# A nanobody at the acidic helix of a SWIM-type domain-containing protein

One aspartate stands out on the surface of this target, a SWIM-type domain-containing protein from Sulfolobaceae. It lies in a short, strongly acidic helix, where the starting nanobody meets it with a salt bridge, a backbone hydrogen bond and an aromatic ring. All structures and changes in binding described here are computed, and none has been measured.

Target sequence: MKRGWLFDFGKNIREEIDDGRASRGREYVRNGAVRKIEINPGKIAAQVSGTKLYDVNIYGNTLSEEDKRKVINIINKKGYLSSLLSYKFPTSIIDDLDEEGIELIPRNLSYECTCPDYQRPCKHIYAVYLTAYDIISNNPLLLFKFLGINKEELIYEKGQKIMQEISVKDFQRKYEFPSIKFVNAKPWNKFGNDKEVVKHMYMLIMKTAERKIDELK

Starting nanobody: QVQLQESGGGLVQPGGSLRLSCAASGFTDSLRVMGWFRQAPGKEREFVAASYLLSGRTNYADSVKGRFTISTDNAKNTVYLQMNSLNSGDTAVYYCAAAEGGRGRFLNPSAYEYWGQGTQVTVSS

Computed backbone of the complex, before any changes:
């Protein structure tokens, strides 16, 4: 396992598993046996093809509403959002959240599997763990989702501030109000290095406009 | 599971310099912060400096800023404290500490799971 920003994620599973089961778990991953993996708040669920199809769940705690607000505030105040939306993890975020007493990278995860092996973690749990680890390392926003923060919450706060600024100026330019234009527009770079934020905000605006049109039908 | 060993303490005259070392051994892979605290007789243990191992950030107590420099040698799992322009207020037992993170602010001793036995620094004329 490569040492990186996610190294401590679920490390209890790596430490608890015996070498034989770990080797078989890696073989399951290589053979594509982990299927239908889903990462949701507090839960990673997957199916593993063995003798039968086994259900595996891996659990962690979600953040309290207070801690969630602190994380969102730090990400926005420190300018981490654009990096996260570009699938890059700024490691200083861990230090900032440790200072608030928030364990961003959960070390201890619980787990279950429907297989008959009475010892846990079994090879199926380990295969799902390795698959989840790889997926999250390549898309850091899934870690925040697992902790209970969806990307819309991160984008919405920043996007509302950007929308407030645009709305004032665009109101004075009435003719160029942005319904159809946003469907085909390139990300707007008026906000400096926040173009990934602007791109996602643009898509959220278009989704909202479509929903409101549907509601009028 | 992690052991910390300090060295480099001693007696020095005012205005002098000392360099403290702290070597970490054992299962060091999950350490997030290494730092220094000090305790003068009859006083509480106080924060001196910390090095954030992932980001390379450093943090210093106001009383030592500009005089003390914390650095690390990751290949040797060792943290150093270069202490310059020492005065009598710096006389204390200096403790190395290490933390895995997630236990609160690193200014507080309670955030650190592992501690050395301490090394005496005495500044006297």
């Amino acid at each position: 396992m490569k040492r990186g920003w996610l190294f401590d994620f679920g490390k209890n599973i790596r430490e608890e598993i015996d070498d034989g089961r770990a080797s078989r778990g890696r073989e399951y991953v290589r053979n594509g046996a982990v299927r239908k993996i889903e990462i949701n708040p507090g839960k990673i669920a997957a199916q593993v093809s063995g003798t039968k199809l086994y259900d595996v769940n891996i659990y962690g705690n979600t953040l309290s509403e207070e801690d969630k607000r602190k994380v969102i505030n730090i990400i926005n105040k420190k300018g981490y959002l654009s990096s996260l939306l570009s699938y890059k993890f700024p490691t200083s975020i861990i230090d900032d959240l440790d200072e608030e007493g928030i364990e961003l990278i959960p070390r201890n995860l619980s787990y279950e599997c429907t297989c008959p092996d009475y010892q846990r973690p079994c090879k199926h749990i380990y295969a799902v763990y390795l698959t989840a680890y790889d997926i999250i390392s390549n898309n850091p926003l899934l870690l925040f989702k697992f902790l209970g923060i969806n990307k819309e919450e991160l984008i919405y706060e920043k996007g509302q501030k950007i929308m407030q600024e645009i709305s004032v100026k665009d109101f004075q330019r009435k003719y160029e109000f942005p319904s159809i234009k946003f469907v085909n527009a390139k990300p707007w770079n008026k906000f400096g290095n926040d173009k990934e934020v602007v791109k996602h905000m643009y898509m959220l605006i278009m989704k909202t406009a479509e929903r409101k049109i549907d509601e009028l039908k | 599971q992690v052991q910390l060993q300090e060295s480099g303490g001693g007696l020095v005259q005012p205005g002098g310099s000392l360099r403290l070392s702290c070597a970490a051994s054992g299962f060091t892979d999950s350490l997030r912060v290494m730092g220094w605290f000090r305790q003068a007789p009859g006083k509480e243990r106080e924060f001196v400096a910390a090095s954030y191992l992932l980001s390379g950030r450093t943090n210093y107590a106001d009383s030592v800023k500009g005089r003390f420099t914390i650095s690390t040698d990751n290949a040797k799992n060792t943290v150093y404290l270069q202490m310059n322009s020492l005065n009598s207020g710096d006389t204390a037992v200096y403790y190395c500490a290490a933390a895995e993170g997630g236990r609160g602010r690193f200014l507080n001793p309670s955030a650190y799971e592992y501690w050395g036995q301490g090394t005496q620094v005495t500044v006297s004329s």

Residues are numbered sequentially along each chain, without an antibody numbering scheme. The aspartate is target D98, and its helix also presents D95, D96 and E99 to the binder's CDR2 and CDR3. Binder CDR1 reaches D98 through R32 and also covers target R3, F7, D8 and K11. Each variant is made from the best design so far and compared with it.

## CDR2 and CDR3 along the acidic helix

The first mutation is G to A at position 102 of CDR3, where the glycine backbone hydrogen-bonds to target D98. The variant shows improved predicted binding and becomes the best design so far. Alanine keeps that bond and packs against target E103, while binder G104 gains a backbone-to-backbone hydrogen bond with D98. The methyl group probably fills a small space and steadies a flexible, glycine-rich loop.

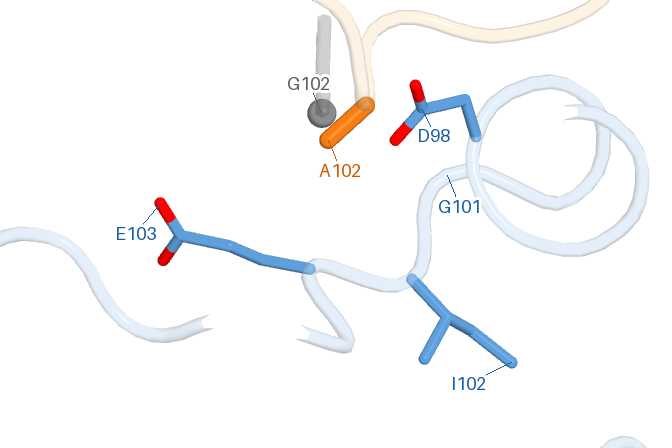
G to A at position 102 beside target D98, G101, I102 and E103, with the old side chain gray, the new one orange and target residues blue. Dashes in these pictures mark polar contacts in a single prediction; only those that persist from model to model count as bonds in the text.

In CDR2, S55 rests against target S92 and hydrogen-bonds to D95. Should the binder carry S to T at position 55, its affinity is predicted to fall steeply. No reliable binding pose emerges. Threonine retains the hydroxyl, so its extra methyl may be hard to accommodate in this version of the loop. Serine stays.

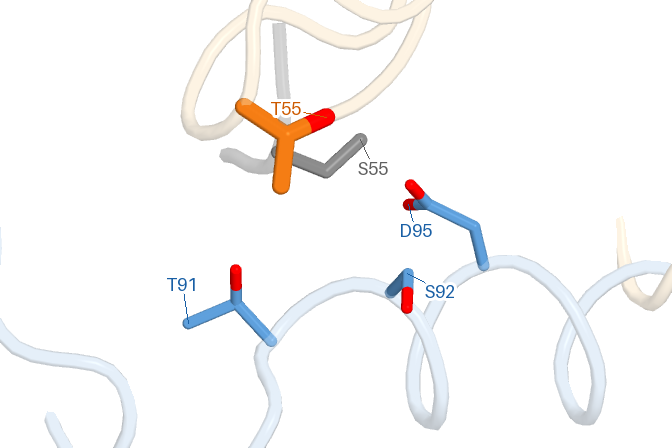
S to T at position 55, overlaid on the earlier design's pose, with target T91, S92 and D95.

S to R at position 55 is then combined with E to K at position 100, replacing the same serine and a glutamate whose backbone hydrogen-bonds to target R107. When modeled, the pair appears to impair binding severely, and it is dropped. The binder cannot be placed with confidence. Arginine may be too long for the serine's site, and lysine may be repelled by R107, but their effects cannot be separated.

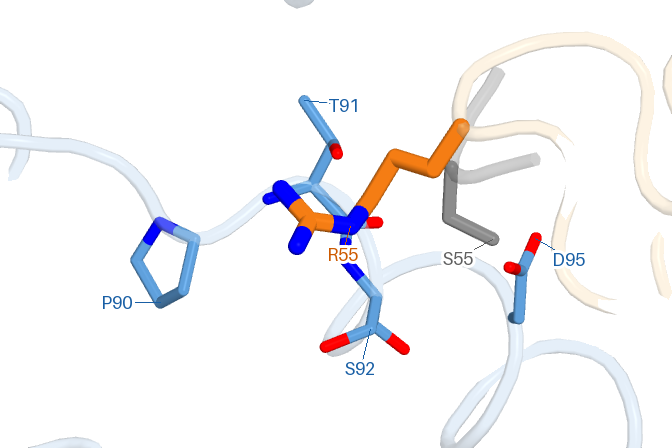
S to R at position 55, overlaid on the earlier design's pose, with target P90, T91, S92 and D95.

Another variant joins G to K at position 101 with A to L at position 102. The glycine only grazes target D98, while the alanine bonds to D98 and packs on E103. The predicted outcome is a large loss of affinity, so neither is kept. The pose is again uncertain. Two large side chains may overload a stretch of loop that runs close to the target.

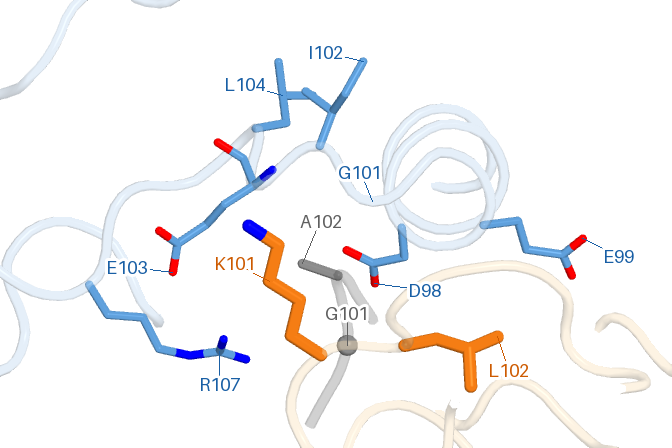
G to K at position 101 and A to L at position 102, with target D98, E99, G101 to L104 and R107.

Y to K at position 52 is paired with S to T at position 55. The tyrosine packs on target D95 and hydrogen-bonds to E99, and the serine contacts S92 and D95. For predicted binding, the combination is beneficial, and it becomes the best design so far.

Binder K52 still packs on D95 and now forms a salt bridge with E99, a natural match for an acidic helix. Binder T55 keeps the hydrogen bond to D95 and packs on target T91, S92 and D95. Binder L54 also reaches T91, although E100 loses its backbone bond to target R107. Since threonine alone scored poorly, its value evidently depends on its neighbours. Lysine is not tested alone, so the gain belongs to the pair.

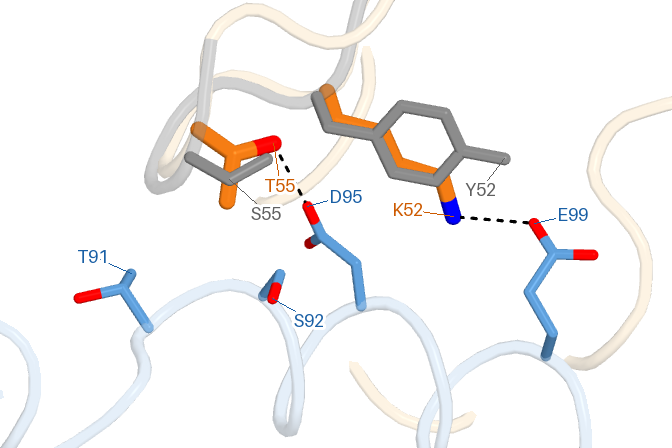
Y to K at position 52 and S to T at position 55, with target T91, S92, D95 and E99.

Binding is next evaluated for A to L at position 102 with F to Y at position 106. The alanine contacts target D98 and E103, and the phenylalanine lies against E99. The pair is predicted to hurt binding badly and is discarded. Leucine hardly reaches D98, tyrosine makes no lasting contact, and binder R32 loses both its salt bridge to D98 and its packing on target I94. New links from binder R57, E100 and R103 to target E99, R107 and D98, respectively, do not compensate. Either mutation could be disturbing the fit around D98.

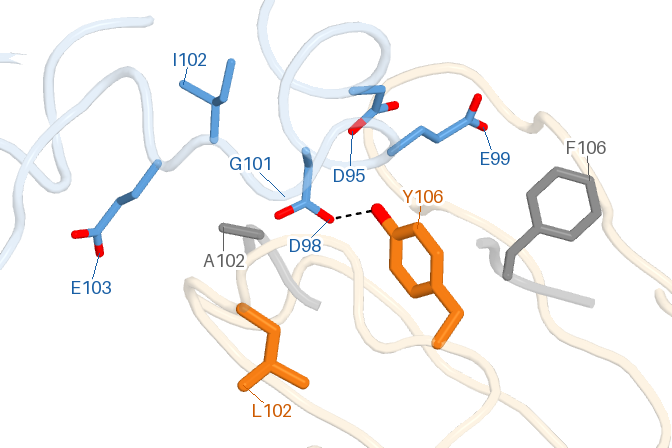
A to L at position 102 and F to Y at position 106, with target D95, D98, E99 and G101 to E103.

## CDR1 and the neighbouring hydrophobic contact

Binder D29 packs on target R3 and F7, and its backbone hydrogen-bonds to R3. The variant with D to W at position 29 shows greatly reduced predicted binding, so aspartate remains. There is no dependable pose to inspect. A small acid suits a nearby arginine, whereas tryptophan removes the charge and may be too bulky to lie against F7.

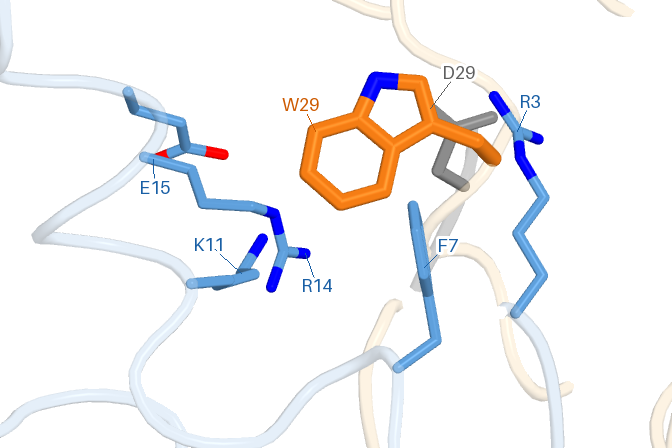
D to W at position 29, with target R3, F7, K11, R14 and E15.

Binder R32 bridges target D8 and D98 and packs on I94, while binder L54 covers T91 and I94. With R to Q at position 32 and L to I at position 54, affinity is expected to fall sharply. The complex is not confidently modeled, and both mutations are rejected. Glutamine cannot form the two salt bridges, which is a plausible cause, but the altered branching of isoleucine may also contribute.

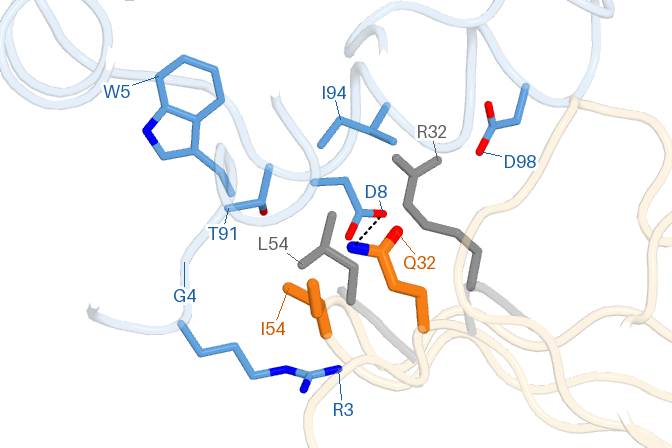
R to Q at position 32 and L to I at position 54, with target R3, G4, W5, D8, T91, I94 and D98.

S to R at position 30 replaces a serine that hydrogen-bonds to both target D8 and K11. In the model, it appears to impair binding strongly, and the serine is retained. Arginine reaches target E15 for a salt bridge, but it gives up both hydrogen bonds and lies against the like-charged K11. Binder D29 also loses its packing on target F7. A small hydroxyl seems better suited to a place between opposite charges.

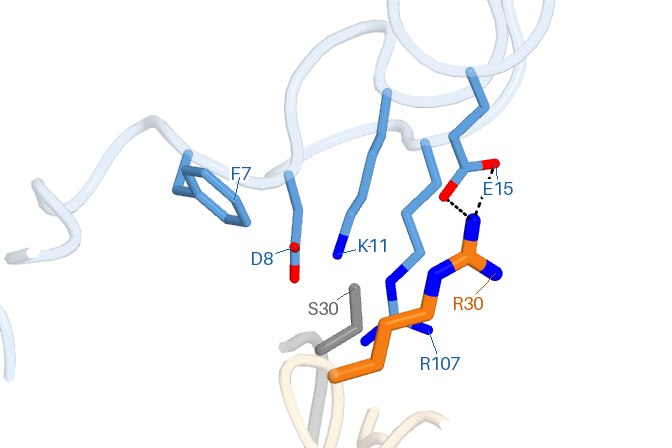
S to R at position 30, with target F7, D8, K11, E15 and R107.

## The helix and the loop that follows it

T to S at position 55 is combined with A to L at position 102. The threonine contacts target T91, S92 and D95, and the alanine contacts D98 and E103. The prediction is a major loss of affinity, and the best design so far stands. No credible pose is found. Serine would give up the methyl available for packing, but leucine at 102 has already appeared in two poor variants, so the reversion cannot be blamed alone.

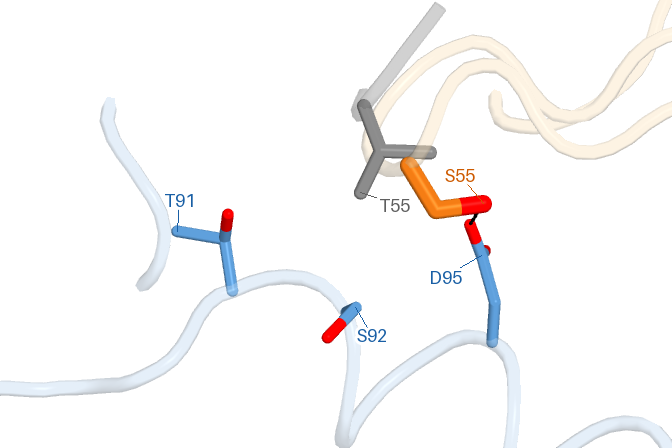
T to S at position 55, with target T91, S92 and D95.

R to H at position 105 changes a CDR3 arginine that only brushes target E99. The mutation is beneficial for predicted binding and is carried forward. Histidine packs on E99, and the two backbones now share a hydrogen bond. Although arginine looks like the obvious partner for a glutamate, it formed no salt bridge here. The compact ring probably lets the loop settle closer to the end of the helix.

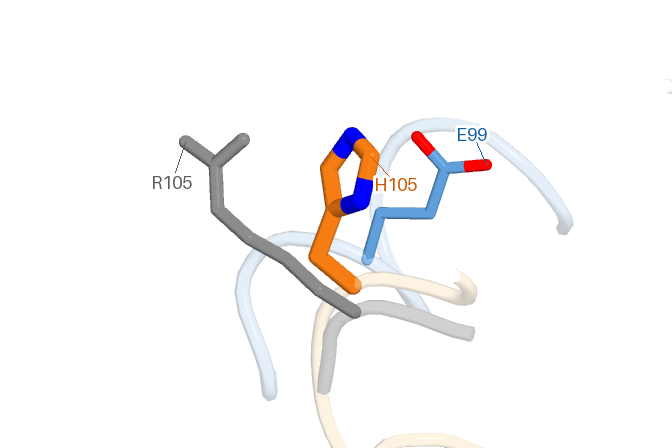
R to H at position 105, with target E99.

Two isoleucines are introduced together, through L to I at position 54 and A to I at position 102. The leucine packs on target T91 and I94, and the alanine sits against D98 and E103. The pair is computed to hurt binding considerably and is set aside. Without a trustworthy pose the cause is uncertain, though branching next to the backbone could crowd either site.

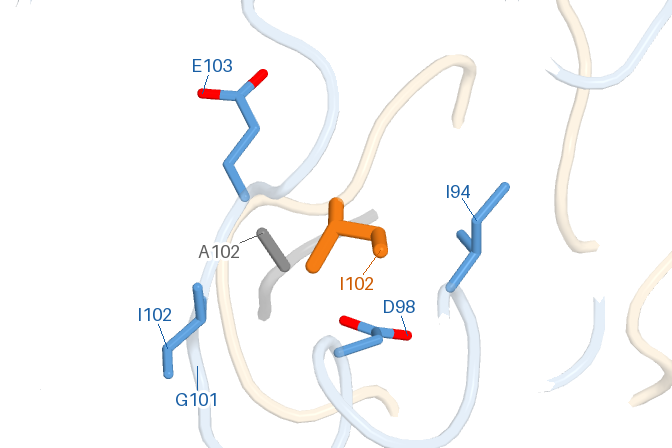
A to I at position 102, with target I94, D98, G101, I102 and E103.

In CDR2, R57 forms a salt bridge with target D96. The variant with R to Y at position 57 shows much weaker predicted binding and is not adopted. Its placement on the target is unresolved. Tyrosine can donate a hydrogen bond, but it lacks the positive charge that D96 probably favors.

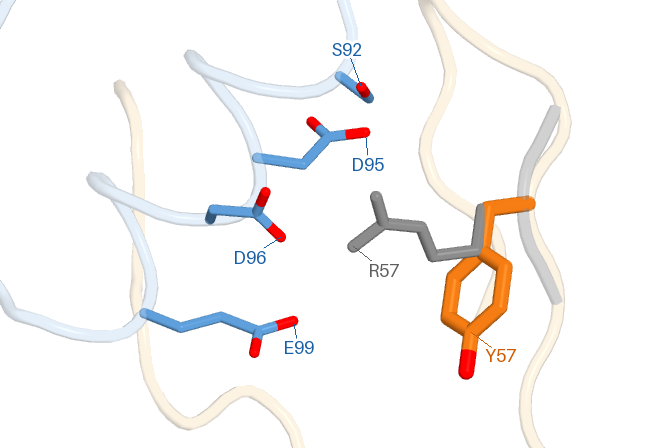
R to Y at position 57, overlaid on the earlier design's pose, with target S92, D95, D96 and E99.

Binder H105 meets target E99 through both packing and a backbone hydrogen bond. Should the binder carry H to Y at position 105, its affinity is predicted to drop markedly, so histidine stays. Tyrosine still packs on E99, but the backbone bond disappears. Binder S30 loses its bond to target D8, and R32 loses contact with I94 and lies near the like-charged target R107. Binder A102 gains packing on target G101. The longer ring seems to shift the whole binder.

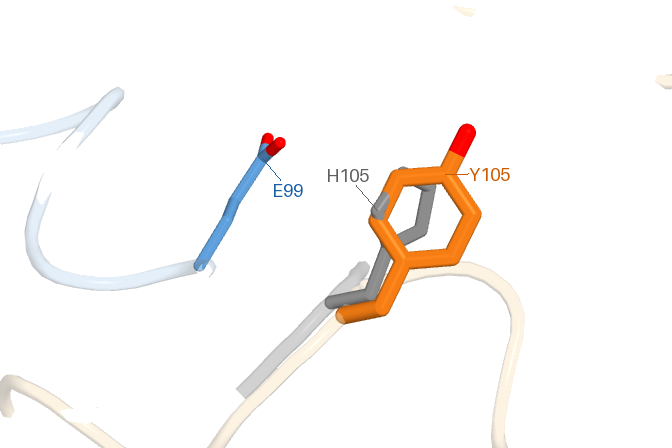
H to Y at position 105, with target E99.

R to V at position 57 also replaces the arginine paired with target D96. As modeled, it appears to impair binding greatly, and arginine is kept. Valine makes no stable contact with the target. Binder S30 gains a backbone bond to target R107, but R32 comes close to that same positive charge. The losses with both an aromatic and an aliphatic replacement suggest that the salt bridge is what matters.

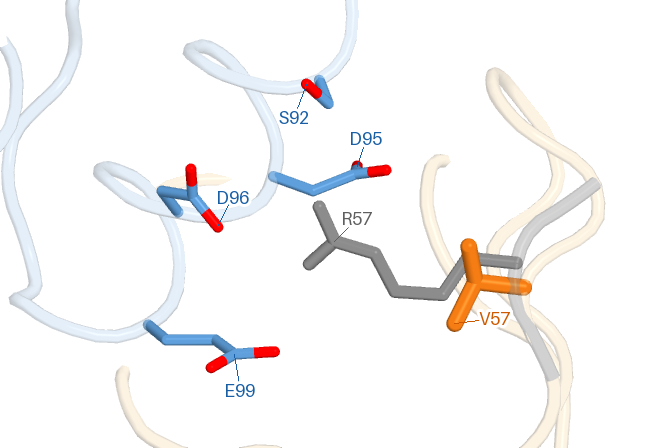
R to V at position 57, with target S92, D95, D96 and E99.

A to V at position 102 enlarges the residue that bonds to target D98 and packs on E103. The predicted result is a large loss of affinity, and alanine remains. Valine packs on D98 but makes neither of the former contacts, and the backbone bonds from binder G104 and H105 to target D98 and E99 are lost too. New salt bridges from binder R57 to target E99 and binder E100 to target K11 do not make up for this. This single mutation suggests that there is room for only a methyl group, consistent with every leucine and isoleucine variant at this position.

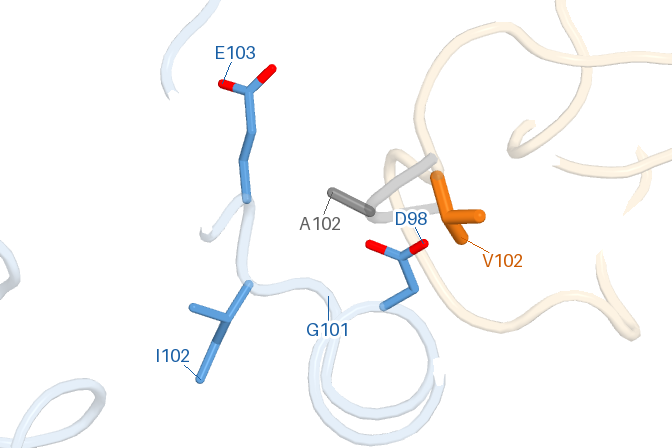
A to V at position 102, with target D98, G101, I102 and E103.

## The interface as a whole

The best design overall carries Y to K at position 52, S to T at position 55, G to A at position 102 and R to H at position 105. It is predicted to bind far better than the starting nanobody, and its modeled interface is moderately confident.

Final design: QVQLQESGGGLVQPGGSLRLSCAASGFTDSLRVMGWFRQAPGKEREFVAASKLLTGRTNYADSVKGRFTISTDNAKNTVYLQMNSLNSGDTAVYYCAAAEGARGHFLNPSAYEYWGQGTQVTVSS

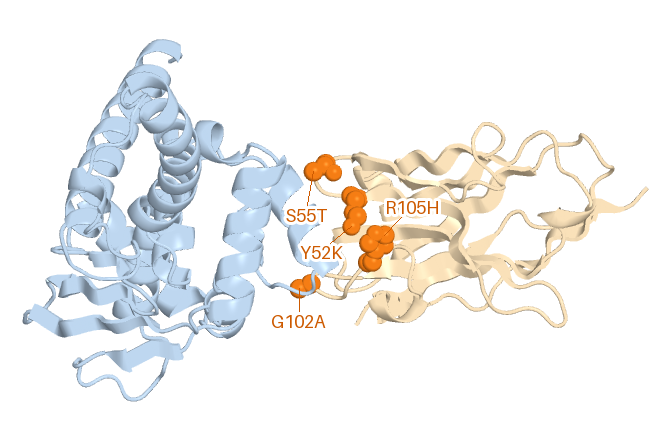
The whole final complex, with the target pale blue, the binder pale orange and the side chains that differ from the start as orange spheres.

The predictions favor positive side chains placed to pair with the target's acids: binder R32 with D8 and D98, K52 with E99, and R57 with D96. Binder L54 covers target T91 and I94, and T55 adds packing and a hydrogen bond to D95, though threonine is favored only alongside K52. At the basic edges of the site, binder D29 and E100 pair with target R3 and R107, while the small, polar S30 fits between D8 and K11.

In CDR3, the predictions favor a close backbone approach to target D98 and E99, with alanine at 102, glycine at 104 and histidine at 105, and with F106 packed on E99. They disfavor side chains larger than alanine at 102, tyrosine at 105, bulky replacements at 29 and 30, and loss of the positive charge at 57. A new salt bridge is unlikely to help this binder if it comes at the cost of these close hydrogen bonds.